# Mutations across a minibinder interface on a Bacteroidota FMN reductase

## The starting design on its target

The target is an NADPH-dependent FMN reductase from Bacteroidota, possibly one domain of it; enzymes of this family use NADPH to reduce flavin. The binder is a 75-residue minibinder.

Target sequence: DADLHFWLAPLYHGSIPGVMKNCLDWLEVTANRYEPYLTDKTIGLVCWADSLQAMQGINAMDVIAKSLRAWPLPFSVPVVRTSLFDTDNAKEISRLYAAKFDTLISIATTKRIEKTTINHL

Starting binder sequence: GEADRLAREARFIVRELLERLRERAPGRPVRVALFYPPPDGPDRVRAATVVAPGDGPPRVEEVSPDAPERFLLNR

Structure prediction before any mutation:
Amino acid sequence: DADLHFWLAPLYHGSIPGVMKNCLDWLEVTANRYEPYLTDKTIGLVCWADSLQAMQGINAMDVIAKSLRAWPLPFSVPVVRTSLFDTDNAKEISRLYAAKFDTLISIATTKRIEKTTINHL
Amino acid sequence: GEADRLAREARFIVRELLERLRERAPGRPVRVALFYPPPDGPDRVRAATVVAPGDGPPRVEEVSPDAPERFLLNR
Repeated sequence: DADLHFWLAPLYHGSIPGVMKNCLDWLEVTANRYEPYLTDKTIGLVCWADSLQAMQGINAMDVIAKSLRAWPLPFSVPVVRTSLFDTDNAKEISRLYAAKFDTLISIATTKRIEKTTINHL
Repeated sequence: GEADRLAREARFIVRELLERLRERAPGRPVRVALFYPPPDGPDRVRAATVVAPGDGPPRVEEVSPDAPERFLLNR
């Protein structure tokens, strides 16, 4: 039973990978559940790509999470591959992304909205 | 190849996130849904559920072909 949720995916052709979309689409089997889909789950989003287009994957995941009644966090971490894996500045880059992950986690753990259960009546 | 590189990148990124989670949110149960192409080709998916530390190492749960949505759910 997890209380912190994160999605991590690479950018494929301007969006999330097809296999990710397939898994997300299968949540339709829960449409008739008491709490369908991902209702009221908070989700941290991380996407990596060659460059700033990592934000395209973040945006795609954000829209999908909202359509599934989740709460994607108001801070996300786009990871630029060349700044992470191809540089001699590995220590500085690790500190940069550690700080971004710390911010993501702080938001995931600090701001709680009282879950407003839709009236059970 | 490309698949191997993506797998290395995925492992690095998830390791970094888990390290920060261990420091900043110790003991909190965490689910990380990690999507990347497997080295064997595009017909498979690798998705991992990682339970952040409380009292044990992270576990990996792969996507089931019969119920691919289960690892996205909190049960």

All structures and outcomes here are computed: a structure prediction model, not a bench assay, decides whether a variant counts as better or worse.

In the model, the binder's helix 1 lies across the target's Leu8, Trp48, Leu84, Phe85, Phe101 and Ile105. Binder Glu9 pairs with target Arg81, and binder Arg20 with target Asp102. Strand 1 of the binder runs along the target's Leu4 to Leu8 and shares backbone hydrogen bonds with it. Helix 2 covers target Cys23, Trp26 and Leu27. Each round below introduces several mutations at once into the incumbent, the best design so far.

## Helix 1 and the first strand

Round 1 introduces Ile13Val/Leu17Met/Arg20Pro/Leu34Met. In the incumbent, Ile13 touches target Leu8, Trp48 and Leu84; Leu17 touches Phe6, Phe101 and Ile105; Arg20 contacts Ala98 and Phe101 and forms a salt bridge with Asp102; Leu34 rests on Leu8 and Trp48. Regarding the target, the variant is predicted to be a worse binder than the incumbent, which stays in place. Val13 exchanges Leu84 for Phe101, Met17 exchanges Ile105 for Leu8, and Met34 loses Trp48. Pro20 still touches Asp102 but has no charge to pair with it, a likely part of the cost.

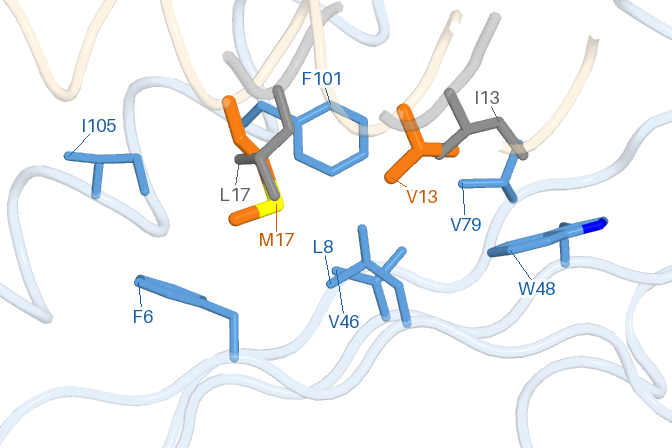
Close-up of Ile13Val and Leu17Met with target residues including Phe6, Leu8, Trp48 and Phe101; the old side chains are gray, the new ones orange and the target's residues blue. In every panel, a dashed line is a polar contact in that particular model; only those that persist from model to model count as bonds in the text.

Round 2 introduces Glu16Met/Arg31Lys/Pro68Lys/Asn74Ala. Glu16 touches target Phe101, Arg31 lies on His5 with backbone bonds to Leu4 and Phe6, Pro68 meets Trp26, and Asn74 contacts Asp1, Ala2 and His5, with a hydrogen bond to the backbone of Ala2. The binder with these four mutations is predicted to match the incumbent, roughly, and none is carried forward. Met16 spreads over Ser94, Tyr97, Ala98 and Phe101, while Lys31 keeps the contacts of Arg31. Lys68 now bonds to Asn22 and touches Cys23, and Ala74 has no steady contact. Gains at 16 may offset losses at 74, though the round cannot separate them.

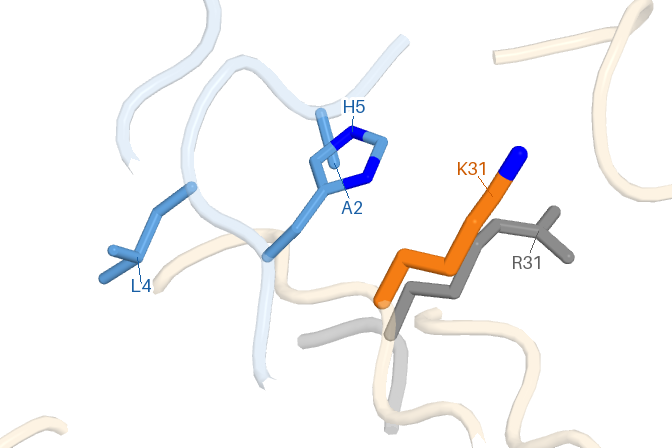
Close-up of Arg31Lys with target Ala2, Leu4 and His5.

Round 3 introduces Arg31Lys/Ala33Val/Tyr36His/Asp66Arg. Arg31 has the contacts just described, Ala33 makes backbone bonds to target Phe6 and Leu8, Tyr36 only grazes Pro10, and Asp66 has no steady partner. The combined substitution is predicted to enhance affinity for the target, and all four mutations enter the incumbent. Lys31 adds contact with Ala2, Val33 keeps its backbone bonds, and His36 grazes Val19 instead. Arg66 now lies on Trp26, so a long side chain meeting an aromatic ring may contribute. Since Arg31Lys also appears in the level second round, it is unlikely to account for the gain by itself.

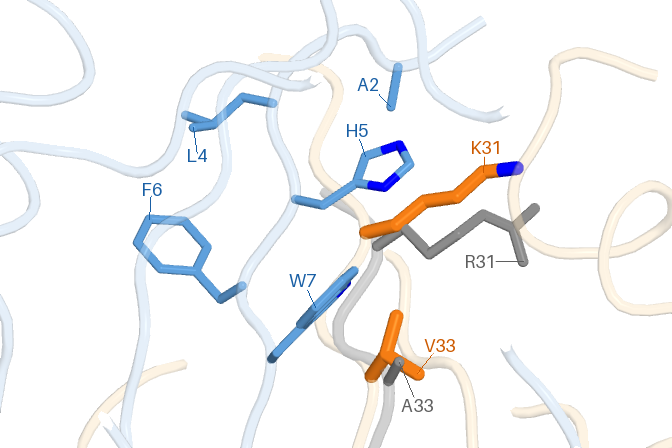
Close-up of Arg31Lys and Ala33Val with target Ala2, Leu4, His5, Phe6 and Trp7.

## The strand 1 exit and the start of helix 2

Round 4 introduces Leu17Ile/Arg20Leu/Phe35Tyr/Pro65Arg. Leu17 now touches target Phe6, Leu8, Phe101 and Ile105, and Arg20 still pairs with Asp102. Phe35 sits among Trp7, Met20, Cys23 and Leu24 with a backbone bond to Leu8, and Pro65 touches Cys23. Computed against the incumbent, the outcome is strongly negative for binding, and the incumbent is kept. Ile17 loses Phe6 and Leu8, Tyr35 loses Leu24, and Arg65 moves to Val19. Leu20 touches Phe101, Asp102 and Ile105, but an uncharged side chain cannot replace the salt bridge, which probably hurts.

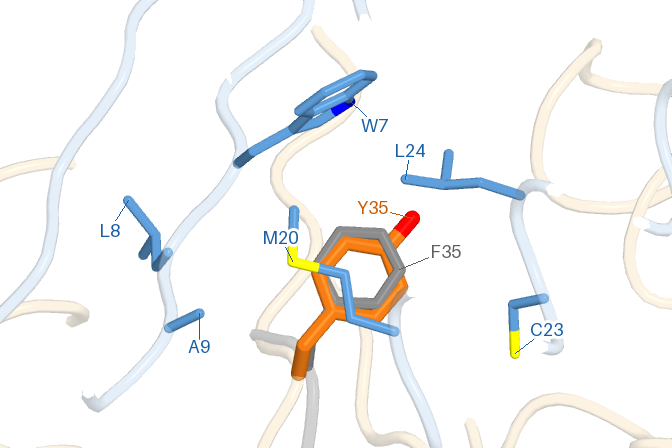
Close-up of Phe35Tyr with target Trp7, Leu8, Ala9, Met20, Cys23 and Leu24.

Round 5 introduces Phe12Trp/Glu16Gln/Lys31Glu/Leu34Tyr. Here Phe12 only brushes target Ser94, Glu16 hydrogen-bonds to Ser94 and touches Phe101, Lys31 lies on Ala2 and His5, and Leu34 covers Leu8 and Trp48. Predicted affinity for the variant goes down, and the incumbent stands. Trp12 gains Leu84 and Phe101, but Gln16 loses the bond to Ser94, Glu31 loses Ala2, and Tyr34 loses Trp48. The lost hydrophobic contact at 34 is a plausible contributor, as Met34 showed the same loss.

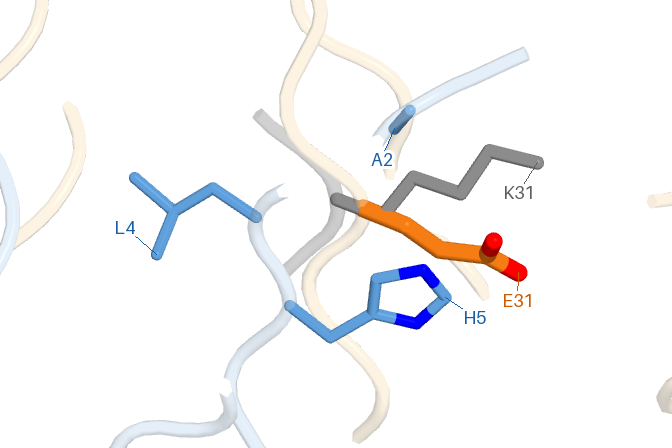
Close-up of Lys31Glu with target Ala2, Leu4 and His5.

Round 6 introduces Glu16Leu/Pro29His/Val32Ile/Pro68Ile. Glu16 has its Ser94 and Phe101 contacts, Pro29 touches target Ala2, Val32 touches Phe6 and Leu8, and Pro68 reaches Cys23, Trp26 and Leu27. What this set does to binding, by prediction, is strengthen it, and all four mutations join the incumbent. Leu16 now covers Tyr97, Ala98 and Phe101, His29 adds Asp1, Ile32 keeps both contacts, and Ile68 retains only Cys23. A nonpolar side chain at 16 probably suits that largely nonpolar patch better than an acid does, but the shares of the other three are unknown.

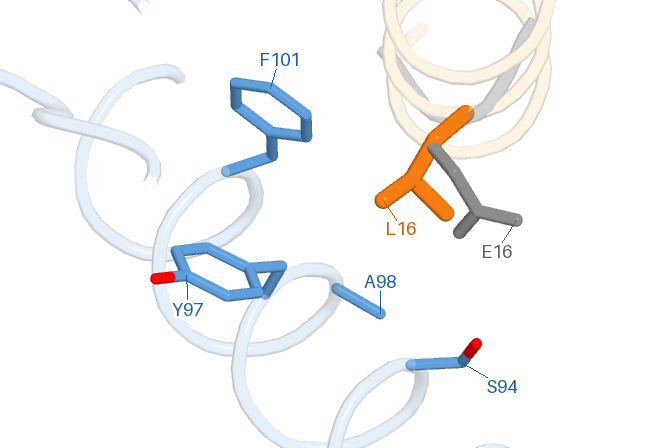
Close-up of Glu16Leu with target Ser94, Tyr97, Ala98 and Phe101.

## Polar contacts on both helices

Round 7 introduces Glu9Met/His29Pro/Val33Phe/Asp43Gln. Glu9 hydrogen-bonds to target Trp48, forms a salt bridge with Arg81 and touches Phe85. His29 lies on Asp1 and Ala2, Val33 makes its backbone bonds, and Asp43 touches Val19. Regarding the target, this variant is predicted to be a far worse binder than the incumbent, which is retained. Pro29 shifts to Asp3 and a backbone bond with Leu4, Phe33 gains Trp7, Cys23 and Leu24, and Gln43 loses Val19. Met9 still touches Trp48 and Arg81, but without a charge to pair with Arg81, a likely source of loss.

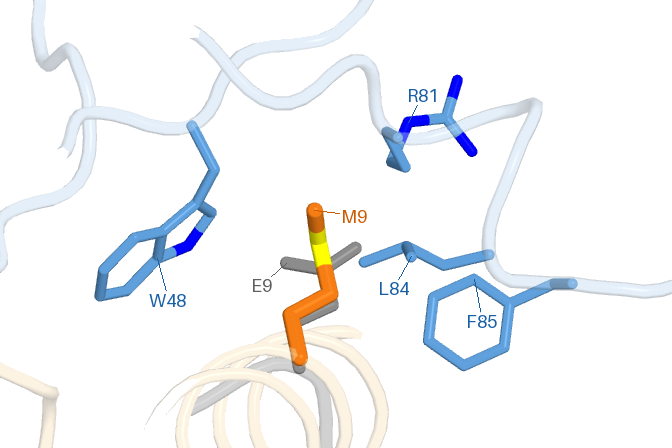
Close-up of Glu9Met with target Trp48, Arg81, Leu84 and Phe85.

Round 8 introduces Arg24Glu/Pro65Ile/Glu69Leu/Leu73Gln. Arg24 forms a salt bridge with target Asp102, Pro65 touches Asn22 and Cys23, and Glu69 pairs with Arg33 while touching Leu27, Val29 and Thr30. Leu73 makes only faint contacts around Thr30 and Arg33. The binder with these mutations is predicted to underperform the incumbent by a wide margin, so none is kept. Ile65 adds Trp26, and Gln73 gains hydrogen bonds to Arg33 and to the backbone of Tyr37. Against that, Glu24 sets one acid beside another at Asp102, and Leu69 keeps only Leu27. Losing two salt bridges probably outweighs the gains.

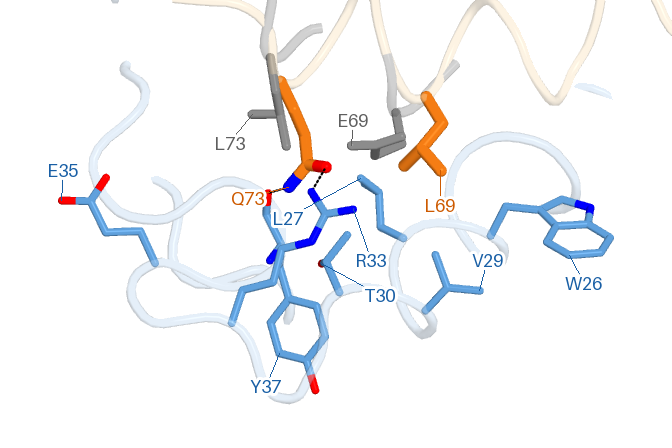
Close-up of Leu73Gln and Glu69Leu with target residues including Trp26, Leu27, Thr30, Arg33 and Tyr37.

Round 9 introduces Phe12Leu/Leu16Ile/Ala25Phe/Leu73Ala. Phe12 now touches target Leu84 and Phe85, Leu16 covers Tyr97, Ala98 and Phe101, and Ala25 and Leu73 have only faint contacts. The combined substitution is predicted to reduce affinity for the target, and the incumbent remains. Leu12 keeps both partners, Phe25 gains Leu4 and touches Thr109, and Ala73 stays marginal. Ile16 loses Tyr97, and this reduced nonpolar contact may be part of the cost.

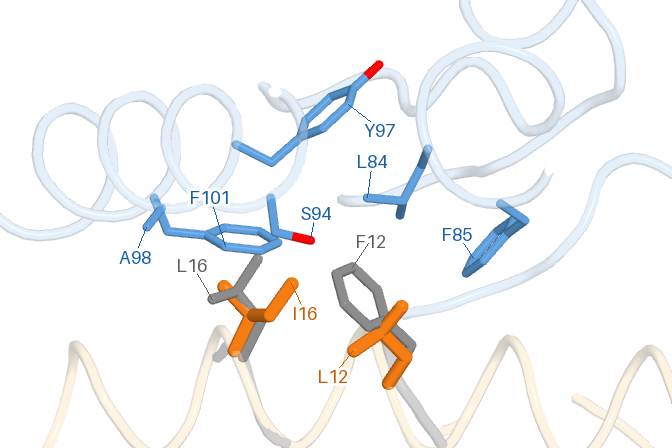
Close-up of Leu16Ile and Phe12Leu with target residues including Leu84, Phe85, Tyr97 and Phe101.

Round 10 introduces Ile13Leu/Arg46Gly/Glu69Ala/Leu73Val. Ile13 touches target Leu8 and Trp48, Arg46 has no steady contact, Glu69 pairs with Arg33, and Leu73 is marginal. Computed against the incumbent, the outcome is negative for binding, and nothing carries over. Leu13 trades Leu8 for Val79, Gly46 remains without contact, and Val73 settles on Thr30. Ala69 touches Trp26 and Leu27 but cannot pair with Arg33, the likeliest visible penalty.

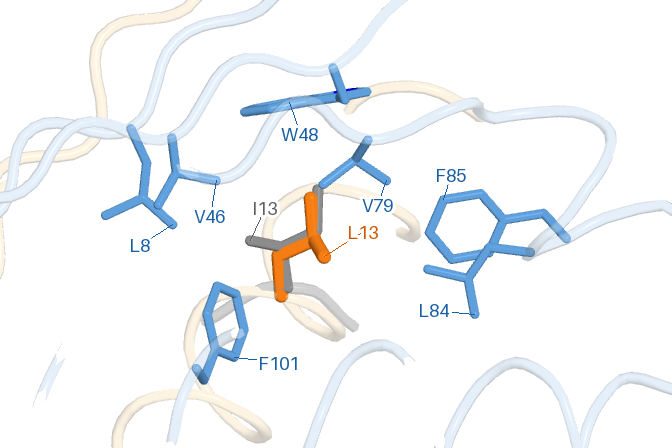
Close-up of Ile13Leu with target residues including Leu8, Trp48, Val79 and Leu84.

## Nonpolar contacts and the strand edge

Round 11 introduces Phe12Ala/Leu16Met/Phe35Leu/Leu72Val. Phe12 touches target Leu84 and Phe85, Leu16 covers its three-residue patch, Phe35 meets Trp7, Met20 and Cys23, and Leu72 meets His5, Leu27 and Leu38. Predicted affinity for the variant goes down, leaving the incumbent unchanged. Ala12 keeps only Phe85, Met16 swaps Ala98 for Ser94, Leu35 keeps Met20 and its backbone bond, and Val72 makes only faint contacts. Smaller side chains at 12, 35 and 72 probably leave less nonpolar surface in contact.

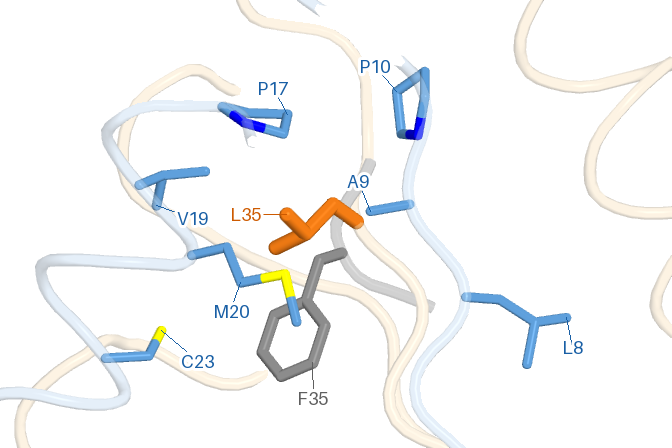
Close-up of Phe35Leu with target residues including Leu8, Pro10, Val19, Met20 and Cys23.

Round 12 introduces Lys31Arg/Val45Pro/Ile68Met/Glu69Ala. Lys31 touches target Ala2 and His5, Val45 touches Val19 and Cys23, Ile68 touches Cys23, and Glu69 has its salt bridge with Arg33. What this set does to binding, by prediction, is weaken it, and the incumbent holds. Arg31 gains a salt bridge with Asp3 but loses Ala2, Pro45 loses Cys23, and Met68 keeps its contact. Ala69 touches only Trp26, and its missing charge may again matter.

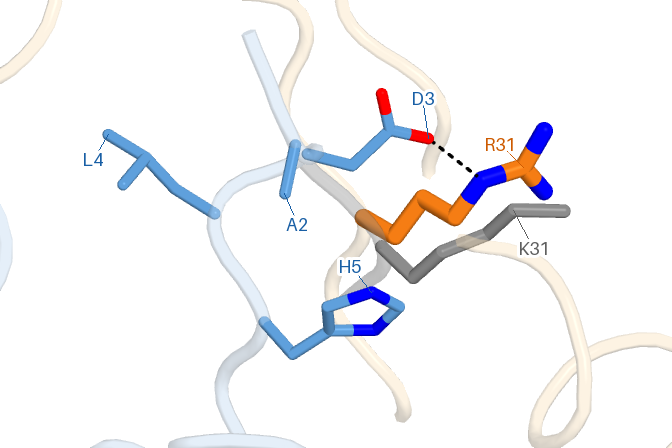
Close-up of Lys31Arg with target Ala2, Asp3, Leu4 and His5.

Round 13 introduces Arg5Ala/Phe12Ile/Arg24Lys/Ile32Phe. Arg5 lies near the like-charged target Arg81, Phe12 touches Leu84 and Phe85, Arg24 pairs with Asp102, and Ile32 touches Phe6 and Leu8. Regarding the target, the variant is predicted to be a worse binder than the incumbent, which is kept. Ala5 removes the like charge, yet Ile12 loses Leu84 and Phe32 loses Leu8. Lys24 touches Asp102 without the modelled salt bridge, which may explain some of the loss.

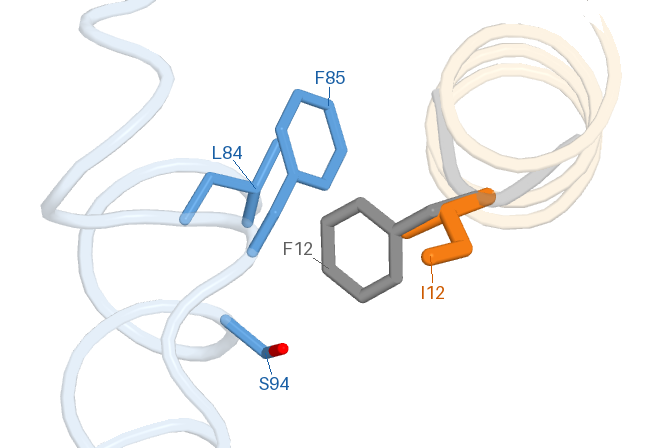
Close-up of Phe12Ile with target Leu84, Phe85 and Ser94.

Round 14 introduces Lys31Met/Asp43Glu/Glu69Gln/Leu73Ala. Lys31 touches target Ala2 and His5, Asp43 touches Val19, Glu69 pairs with Arg33, and Leu73 is marginal. The binder with these mutations is predicted to underperform the incumbent, and none is adopted. Met31 loses Ala2, Glu43 keeps Val19, and Ala73 touches Thr30. Gln69 is close to Glu in size but uncharged, so losing the pairing with Arg33 is a reasonable suspect.

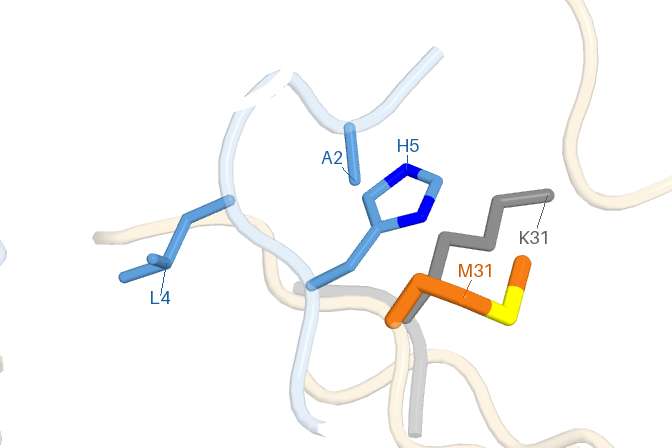
Close-up of Lys31Met with target Ala2, Leu4 and His5.

## The helix 1 rim

Round 15 introduces Arg20Met/Asp43Leu/Val45Leu/Leu72His. Arg20 pairs with target Asp102, Asp43 touches Val19, Val45 touches Val19 and Cys23, and Leu72 meets His5, Leu27 and Leu38. The combined substitution is predicted to reduce affinity for the target sharply, and the incumbent stays. Leu43 only grazes Val19, Leu45 loses it, and His72 bonds to Trp7 but keeps only Leu38 of its former partners. Met20 touches the same three residues as Arg20, so the missing charge is the clearest difference there.

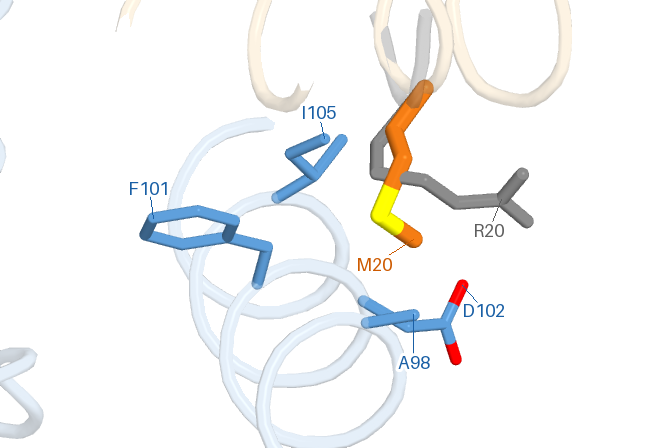
Close-up of Arg20Met with target Ala98, Phe101, Asp102 and Ile105.

Round 16 introduces Glu9Lys/Leu21Met/Leu34Glu/Leu72Ile. Glu9 contacts target Trp48, Arg81 and Phe85, Leu21 touches Phe6 and Ile105, Leu34 covers Leu8 and Trp48, and Leu72 has its three partners. Computed against the incumbent, the outcome is negative for binding, and no mutation is kept. Lys9 turns to a salt bridge with Asp50 and a hydrogen bond with Thr82, Met21 keeps both contacts, and Ile72 keeps only His5. Glu34 barely reaches Leu8, and a charge probably suits that nonpolar spot poorly.

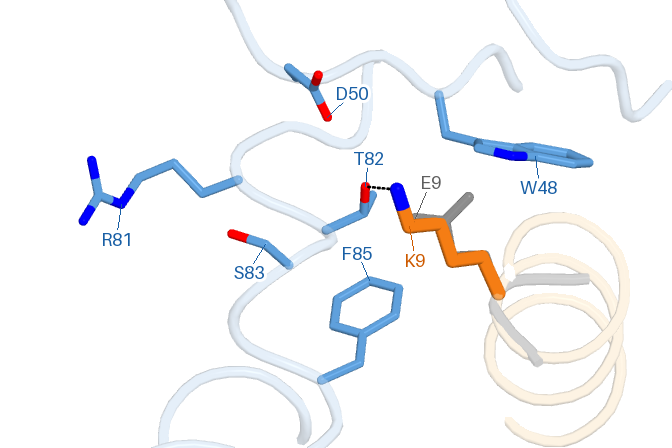
Close-up of Glu9Lys with target residues including Trp48, Asp50, Arg81, Thr82 and Phe85.

Round 17 introduces Glu9Asp/Arg20Lys/Pro65Lys/Arg66Gln. Glu9 and Arg20 hold their salt bridges with target Arg81 and Asp102, Pro65 touches Asn22 and Cys23, and Arg66 lies on Trp26. Predicted affinity for the variant goes down, and the incumbent is unchanged. Lys20 keeps its contacts but not the salt bridge, Lys65 adds Trp26, and Gln66 stays on Trp26. Asp9 still pairs with Arg81 but loses Trp48's hydrogen bond and Phe85, plausibly because it is shorter.

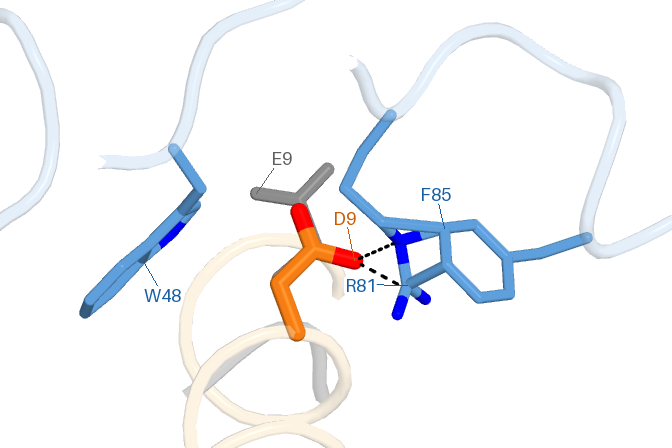
Close-up of Glu9Asp with target Trp48, Arg81 and Phe85.

## The final design

The overall best is the incumbent from round 6, predicted to bind far better than the starting design. It carries Glu16Leu/Pro29His/Arg31Lys/Val32Ile/Ala33Val/Tyr36His/Asp66Arg/Pro68Ile.

Final binder sequence: GEADRLAREARFIVRLLLERLRERAPGRHVKIVLFHPPPDGPDRVRAATVVAPGDGPPRVEEVSPRAIERFLLNR

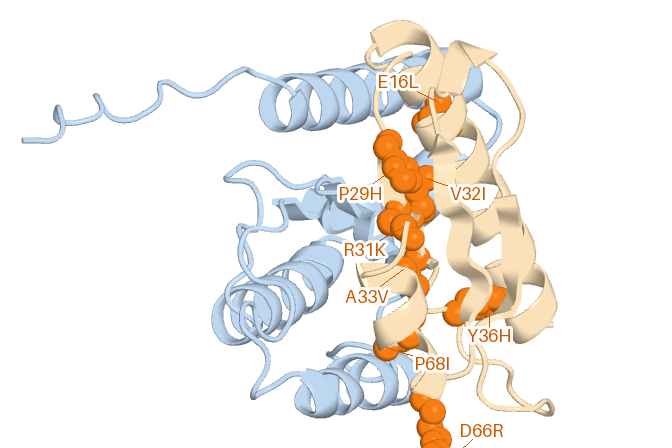
The whole final complex, with the target in pale blue, the binder in pale orange and the side chains that differ from the start as orange spheres.

## What this target wants from a binder

Because mutations are always tested in groups, these lessons are tendencies, not isolated effects. The predictions favor a helix 1 that is nonpolar in the middle and charged at chosen points. Positions 12, 13, 16 and 17 do best as Phe, Ile, Leu and Leu, against target Leu84, Phe85, Leu8, Trp48, Tyr97 and Phe101. Glu9 suits Arg81 and Trp48; Met, Lys and Asp there all appear in losing rounds. Arg20 and Arg24 suit Asp102, where even Lys appears only in losing rounds and an acid is best avoided.

On strand 1, the predictions favor Lys31, Ile32 and Val33 along target Ala2 to Leu8, and nonpolar Leu34 and Phe35 over Leu8, Trp48, Trp7 and Met20. On helix 2, they favor Glu69 to pair with Arg33, Leu72 against Leu27 and Leu38, and Arg66 over Trp26. The main things to avoid are neutralizing the charges that face Arg81, Asp102 and Arg33, placing polar groups at 34, and trimming the large nonpolar side chains at 12, 35 and 72.